Replacing residues in a minibinder against a Dyella phosphotransferase

The target was a phosphotransferase from Dyella, or possibly one domain of it.

Target sequence: MLALPQQIEAKQLYALIPHQGPMMLLDRVEAWDGAKIVCSATSHLDEHNPLKVNGRLSYIHVIEYGAQAAAIHLAINAVDTKTPMVGHKKLAPVATAYLAVTRNFSFEEGYLDAHPDTRLMLTSEVVLVGPRIYQYRVNGTINGKTVAEGTISLVTDDIED

Starting minibinder: MFRWFSRLLEILLRFFRKQGLKRLRSVDLSPGEGVVDDQFRALLEDENLPEEDREELREIIEEMAKDPRKPFVLRMIFEFGDGDVPFVFRLR

Backbone model:
Amino acid sequence: MLALPQQIEAKQLYALIPHQGPMMLLDRVEAWDGAKIVCSATSHLDEHNPLKVNGRLSYIHVIEYGAQAAAIHLAINAVDTKTPMVGHKKLAPVATAYLAVTRNFSFEEGYLDAHPDTRLMLTSEVVLVGPRIYQYRVNGTINGKTVAEGTISLVTDDIED
Amino acid sequence: MFRWFSRLLEILLRFFRKQGLKRLRSVDLSPGEGVVDDQFRALLEDENLPEEDREELREIIEEMAKDPRKPFVLRMIFEFGDGDVPFVFRLR
Repeated sequence: MLALPQQIEAKQLYALIPHQGPMMLLDRVEAWDGAKIVCSATSHLDEHNPLKVNGRLSYIHVIEYGAQAAAIHLAINAVDTKTPMVGHKKLAPVATAYLAVTRNFSFEEGYLDAHPDTRLMLTSEVVLVGPRIYQYRVNGTINGKTVAEGTISLVTDDIED
Repeated sequence: MFRWFSRLLEILLRFFRKQGLKRLRSVDLSPGEGVVDDQFRALLEDENLPEEDREELREIIEEMAKDPRKPFVLRMIFEFGDGDVPFVFRLR
């Protein structure tokens, strides 16, 4: 059975995945199971968001948000022995996860920071599970409307490589 | 989860959309030996690149140069109406 609450502050899970300082973009895990995770964020409204380009945060940055949601999904599955990842047995602890490939990403023109008082919603769903590679379908929405979506691949290293 | 990765993509996508880009088909980041590519240098000198984006691109280059995971090759494929165009960044 899931040992973690369904709705989890993402800050608690960042200790289990690689990240670099201010790159804790997600606020919380809203829901998850062995196949997918839903996260939410308000960092798109943060003046000091490290992904900003010329003071603006375009929709392309959903790629990084979705990658972090997928990495958290991997981390949750590493600690939860009762909700295994779909089509896979219990995983070994994951020391790192890197975004290695993106494919067929589509996004609306616009800026995440142009949506005050909103939460950015990220859904990352498993598409393929391999020995050291995980493919996720990523979807980012604001006010129920998709602003970017596509497929990413994360490459992982085991702790005892 | 490079700080510079999506920022670089944004600048490139904005630049290429003005030139008829349809889609970013793929991005691959791999270890590799390399020299700064002429495409990279040509972009920095392109008259159609807004100065704000040029300044940000220079900052991104500095971040890439300090990344402990280099050397690497960043290979992107951009789809235009008349075919796919590869764009390759190589840093040492």

All structures and binding effects described here came from computational predictions rather than experiments.

Trial 1 changed the binder's Met1 to Phe, Arg7 to Leu and Arg14 to Lys. Met1 had rested on the target's Glu64 and Ala67. In the binder's first helix, Arg7 had lain against target Leu51 and Val53, while Arg14 only grazed the target. The combination was predicted to diminish binding. No reliable bound arrangement emerged, so no one replacement could be blamed.

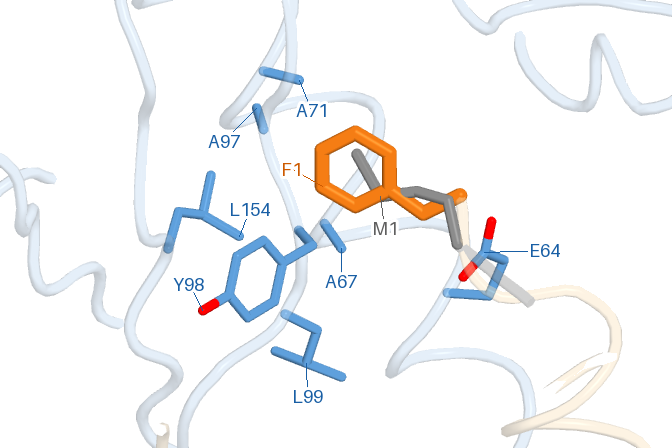
Met1 to Phe near target Glu64, Ala67 and Tyr98, with the old side chain gray, the new one orange and target residues blue. These views use one predicted model apiece and draw its polar contacts as dashes; the description keeps to bonds found in a majority of the models.

In trial 2, Glu10 went to Pro, Val27 to Phe and Glu52 to Lys. Glu10, in the first helix, had hydrogen-bonded to the target's Ser58 and His61. Val27, in the first strand, had paired its backbone with target Thr102, and Glu52, in the third helix, had touched target Asn54. Predicted binding diminished, and the placement was uncertain. Proline disrupts helices and cannot make glutamate's side-chain hydrogen bonds, making it a plausible but unproven cause.

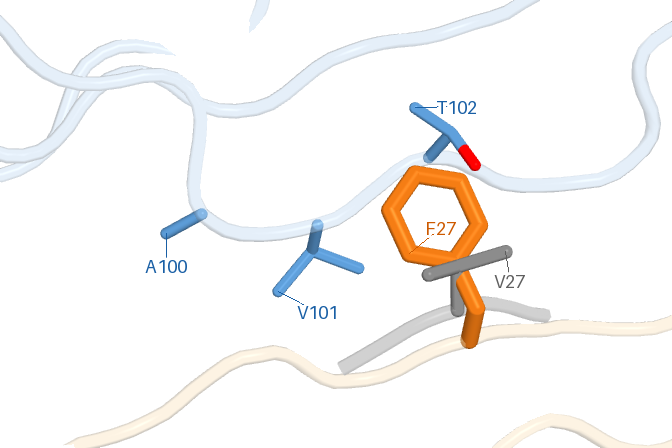
Val27 to Phe, overlaid on the earlier pose, beside target Ala100, Val101 and Thr102.

Trial 3 combined Arg7 to Thr, Leu13 to Met and Arg23 to Thr. Arg7 had covered the target's Leu51 and Val53, Leu13 had met its Ile60 and Phe107, and Arg23 had brushed its Asn104 and Phe105. These replacements were predicted to diminish binding, with no dependable pose. Threonine may have been too short to stand in for the long stem of Arg7, though that change was not tested alone.

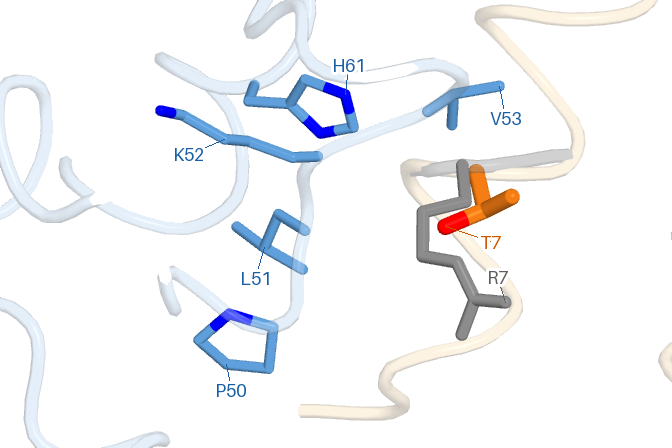
Arg7 to Thr near target Leu51, Lys52 and Val53.

Trial 4 tried Arg14 to Ile, Leu24 to Ile and Glu52 to Asp. Arg14 had only skimmed the target's Val53, Asn54 and Tyr111, and Leu24 its Asn104 and Phe105, while Glu52 had leaned on its Asn54. The prediction was for diminished binding. The variant had no convincing pose, and those modest earlier contacts did not explain why.

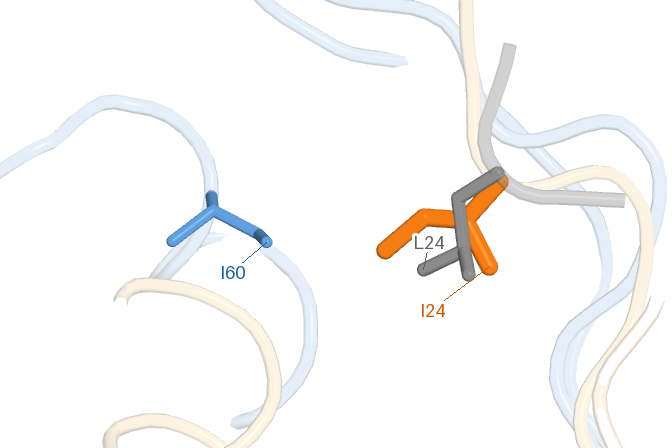
Leu24 to Ile near target Ile60.

Trial 5 paired Glu10 to Asp with Phe89 to Tyr. Besides its two hydrogen bonds, Glu10 had pressed against the target's Val53, Ser58 and Ile60. Phe89, in the third strand, had no lasting target contact. The pair was predicted to boost binding and became the running best. Asp10 kept the bonds to target Ser58 and His61 and nestled against Val53, Ile60 and His61, while Tyr89 stayed off the interface. The shorter acid may have held the same partners with less flexibility to lose, but an indirect contribution from Tyr89 remained possible.

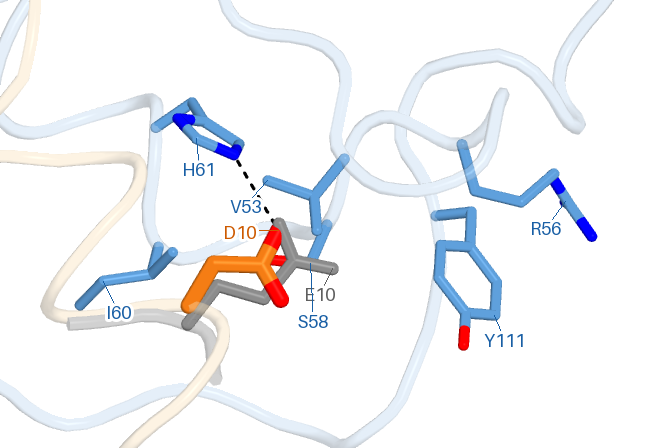
Glu10 to Asp among target Val53, Ser58, Ile60 and His61.

Trial 6 made a single replacement, Val85 to Leu, at a third-strand position with no steady hold on the target. It was predicted to diminish binding sharply. The binder could no longer be placed with confidence, a result that direct contacts did not account for.

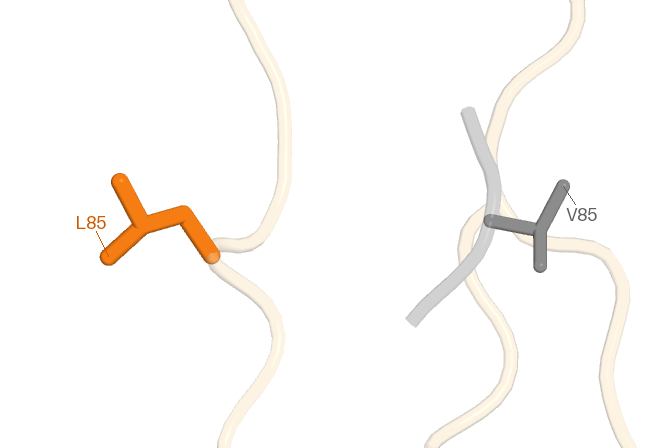
Val85 to Leu, overlaid on the earlier pose, with no target residue close enough to draw.

Trial 7 took Ser6 to Thr, Val85 to Leu and Leu91 to Pro. Ser6, in the first helix, had touched and hydrogen-bonded to the target's His61, and the other two had made no regular target contact. Together they boosted predicted binding, and all three entered the running best. Thr6 preserved the hydrogen bond and also reached target Ile63 and Glu64, while Leu85 and Pro91 remained clear of the target. Threonine's extra methyl group plausibly filled space while its hydroxyl did the old job, although its share was not isolated. The effect of Leu85 evidently depended on the surrounding sequence.

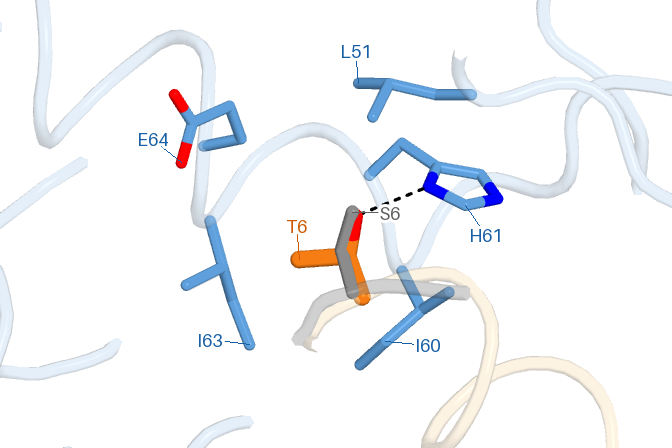
Ser6 to Thr beside target His61, Ile63 and Glu64.

In trial 8, Met1 became His and Arg14 became Val. In the running best, Met1 had lain against the target's His19, Ala67, Tyr98 and Leu99, with a backbone hydrogen bond to His19. Arg14 had remained marginal. Modelled binding diminished greatly, and no trustworthy pose was found. A rigid, polar ring may have fitted this partly hydrophobic patch less well than flexible methionine, or valine may have weakened the binder's helix.

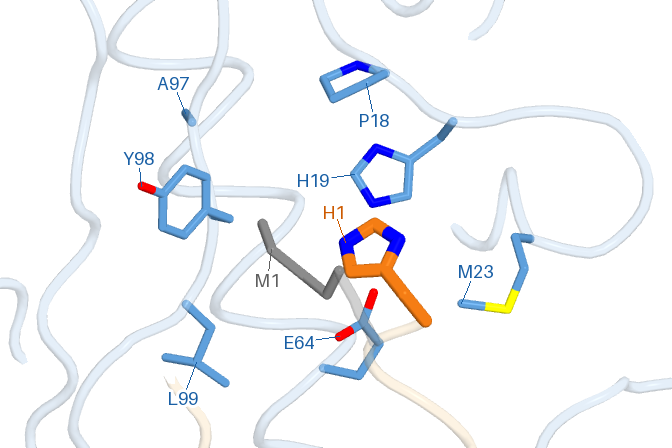
Met1 to His, overlaid on the earlier pose, near target His19, Tyr98 and Leu99.

Trial 9 replaced Gly83, a third-strand residue without sustained target contact, with Asn. Predicted binding was essentially unchanged, and the running best kept its glycine. Asn83 did not engage the target either, which probably explained the tolerance.

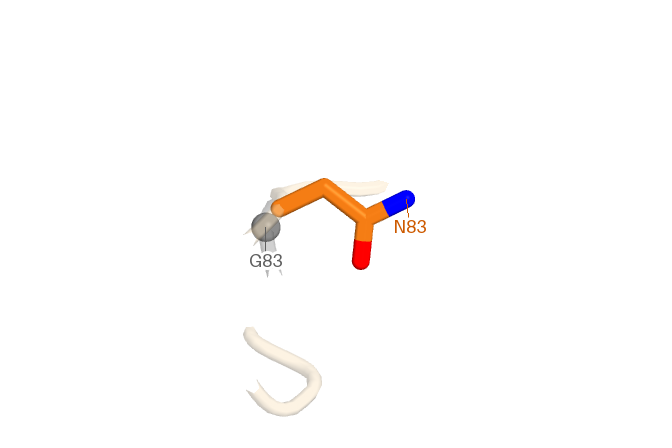
Gly83 to Asn, with no target residue near enough to show.

Trial 10 brought together Glu52 to Ala, Glu56 to Ala and Phe87 to Met. Glu52 had sat against the target's Asn54, Glu56 had lightly touched its Lys52 and Val53, and Phe87 had had no persistent target partner. The set was predicted to diminish binding severely and gave no reliable pose. Trimming both glutamates may have removed support from the third helix beside this target loop, but the individual effects were unresolved.

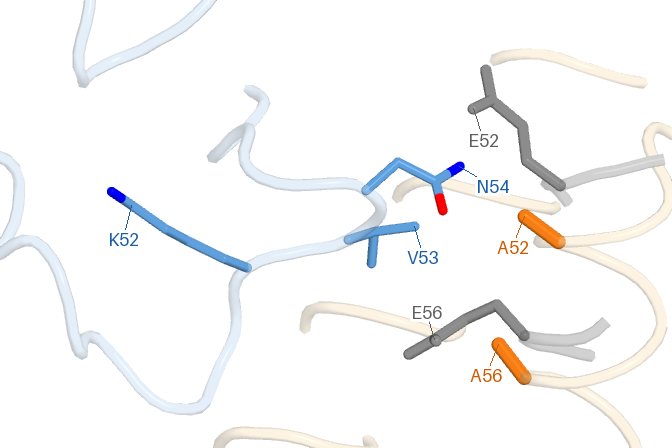
Glu52 to Ala and Glu56 to Ala, overlaid on the earlier pose, near target Lys52, Val53 and Asn54.

Trial 11 changed Phe2 to Leu, Arg3 to Val and Phe87 to Met. Only Arg3, in the binder's opening loop, had consistently touched the target, at Met23. A boost in binding was predicted, and the running best took on all three. Val3 still met target Met23, while Leu2 and Met87 formed no steady contacts. Elsewhere, binder Arg17 lost a salt bridge to target Glu109, and binder Leu29 stopped packing against target Ala100. A small hydrophobic residue may have suited the methionine better than a charged one, but the contacts did not clearly explain the gain.

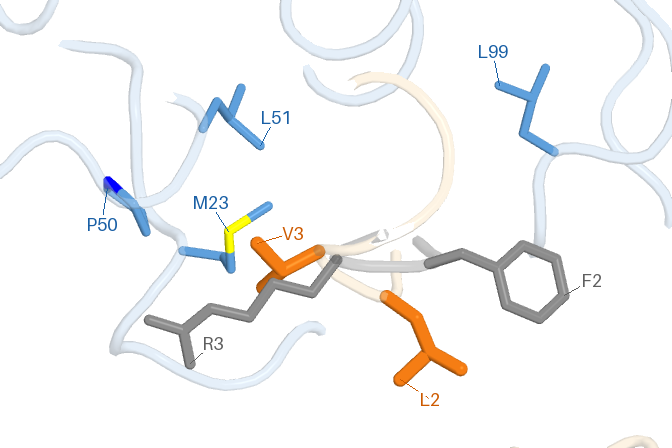
Arg3 to Val and Phe2 to Leu near target Met23, Leu51 and Leu99.

Trial 12 tested Thr6 to Asn, Asp10 to Tyr and Arg17 to Lys, all in the first helix. Thr6 had hydrogen-bonded to the target's His61, Asp10 to its Ser58 and His61, and Arg17 had lain along its Phe107 and Glu109. Computed binding was much diminished, with no credible placement. A bulky tyrosine probably could not reproduce aspartate's compact hydrogen bonding, and asparagine lacked threonine's methyl group, though neither was separated from the lysine change.

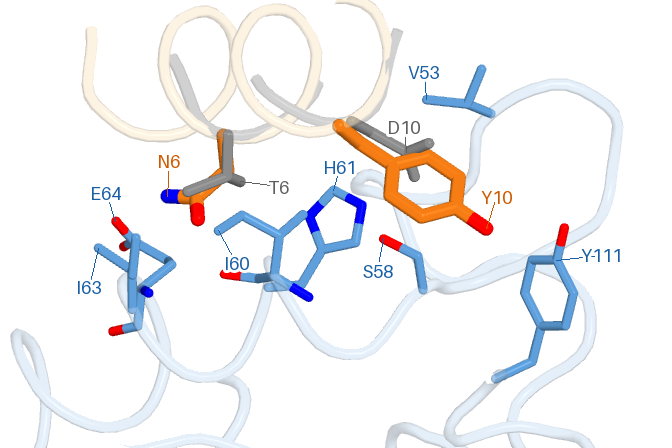
Asp10 to Tyr and Thr6 to Asn, overlaid on the earlier pose, near target Ser58, Ile60 and His61.

Trial 13 returned Asp10 to Glu and changed Arg69 to Ser. Asp10 had bonded to both Ser58 and His61 of the target, and Arg69, in a binder loop, had rested on target Tyr98. This was predicted to diminish binding substantially. Glu10 kept only the His61 hydrogen bond, and Ser69 fell out of contact. Binder Leu24 also lost its backbone pairing with target Phe105, although binder Met1 gained contact with Tyr98 and Arg17 recovered its salt bridge. The result fitted a preference for the shorter acid, but losing arginine's contact with the aromatic ring could have mattered as much.

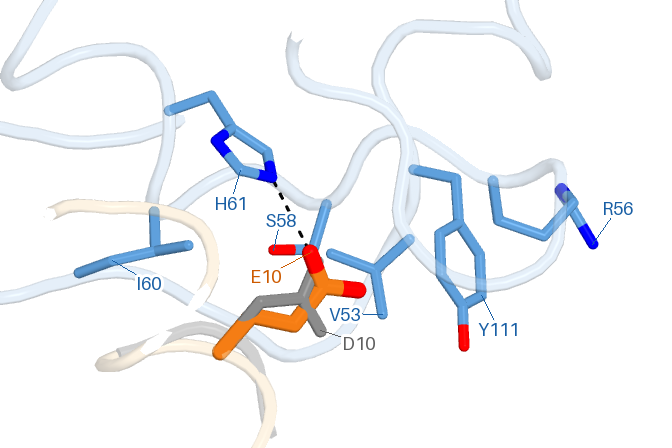
Asp10 to Glu among target Val53, Ser58, Ile60 and His61.

Trial 14 changed only Leu13 to Tyr, where the first helix had met the target's Ile60 and Phe107. The replacement was predicted to boost binding and joined the running best. Tyr13 kept both partners, and its broad ring probably covered this hydrophobic patch more fully. Binder Asp10 also packed against target His61 again, as did Leu29 against Ala100, while Arg17 traded its packing on Phe107 and Glu109 for a salt bridge to Glu109.

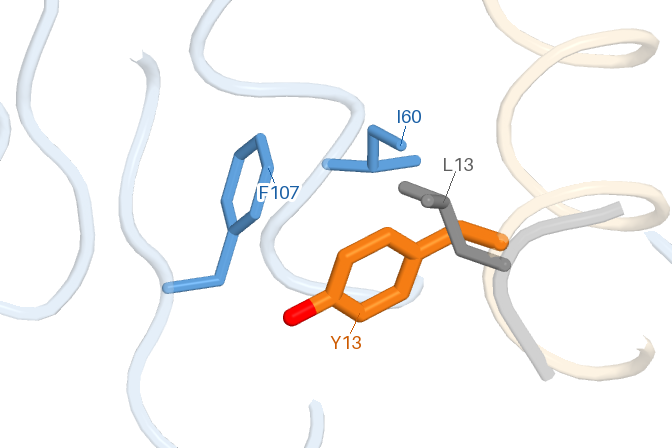
Leu13 to Tyr beside target Ile60 and Phe107.

Trial 15 turned Glu52, which had touched the target's Asn54, to Tyr. The prediction showed little change in binding, so the running best retained glutamate. Tyr52 rested on the same asparagine, suggesting that this contact did not require a negative charge.

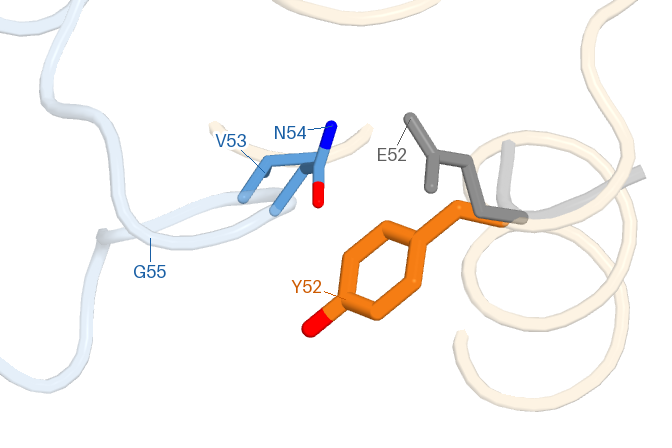
Glu52 to Tyr near target Val53, Asn54 and Gly55.

The best design overall came from trial 14 and carried Leu2, Val3, Thr6, Asp10, Tyr13, Leu85, Met87, Tyr89 and Pro91. It had a confidently modelled interface and was predicted to bind far better than the starting design.

Final minibinder: MLVWFTRLLDILYRFFRKQGLKRLRSVDLSPGEGVVDDQFRALLEDENLPEEDREELREIIEEMAKDPRKPFVLRMIFEFGDGDLPMVYRPR

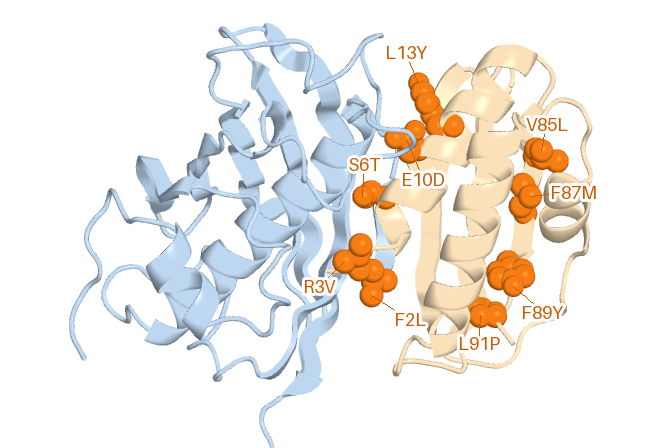
The whole final complex, with the target pale blue, the binder pale orange and side chains that differ from the start as orange spheres.

The predictions favored a binder that laid its first helix across the target's Val53, Ile60 and His61. That helix did best with a small hydroxyl-bearing threonine at position 6 for target His61, a short acid at 10 for Ser58 and His61, and an aromatic tyrosine at 13 for Ile60 and Phe107. Only the tyrosine's benefit was shown by a lone replacement. Binder Arg7 and Ile11 covered target Val53, and Arg17 supplied a positive charge for Glu109.

Alongside the helix, binder residues 24, 25, 27 and 29 paired their backbones with target Phe105, Asn104, Thr102 and Ala100, so this stretch likely needed to remain a strand. The favored design also placed hydrophobic Met1 and Val3 near target Ala67 and Met23, and long Arg69 against Tyr98.

Replacements to treat warily, all tested in combinations, included proline or tyrosine at binder position 10, rings at 1, shorter side chains at 7 or 69, and alanines at both 52 and 56. Even positions off the interface, such as 85, could shift predicted binding and had to be judged in the context of the whole sequence.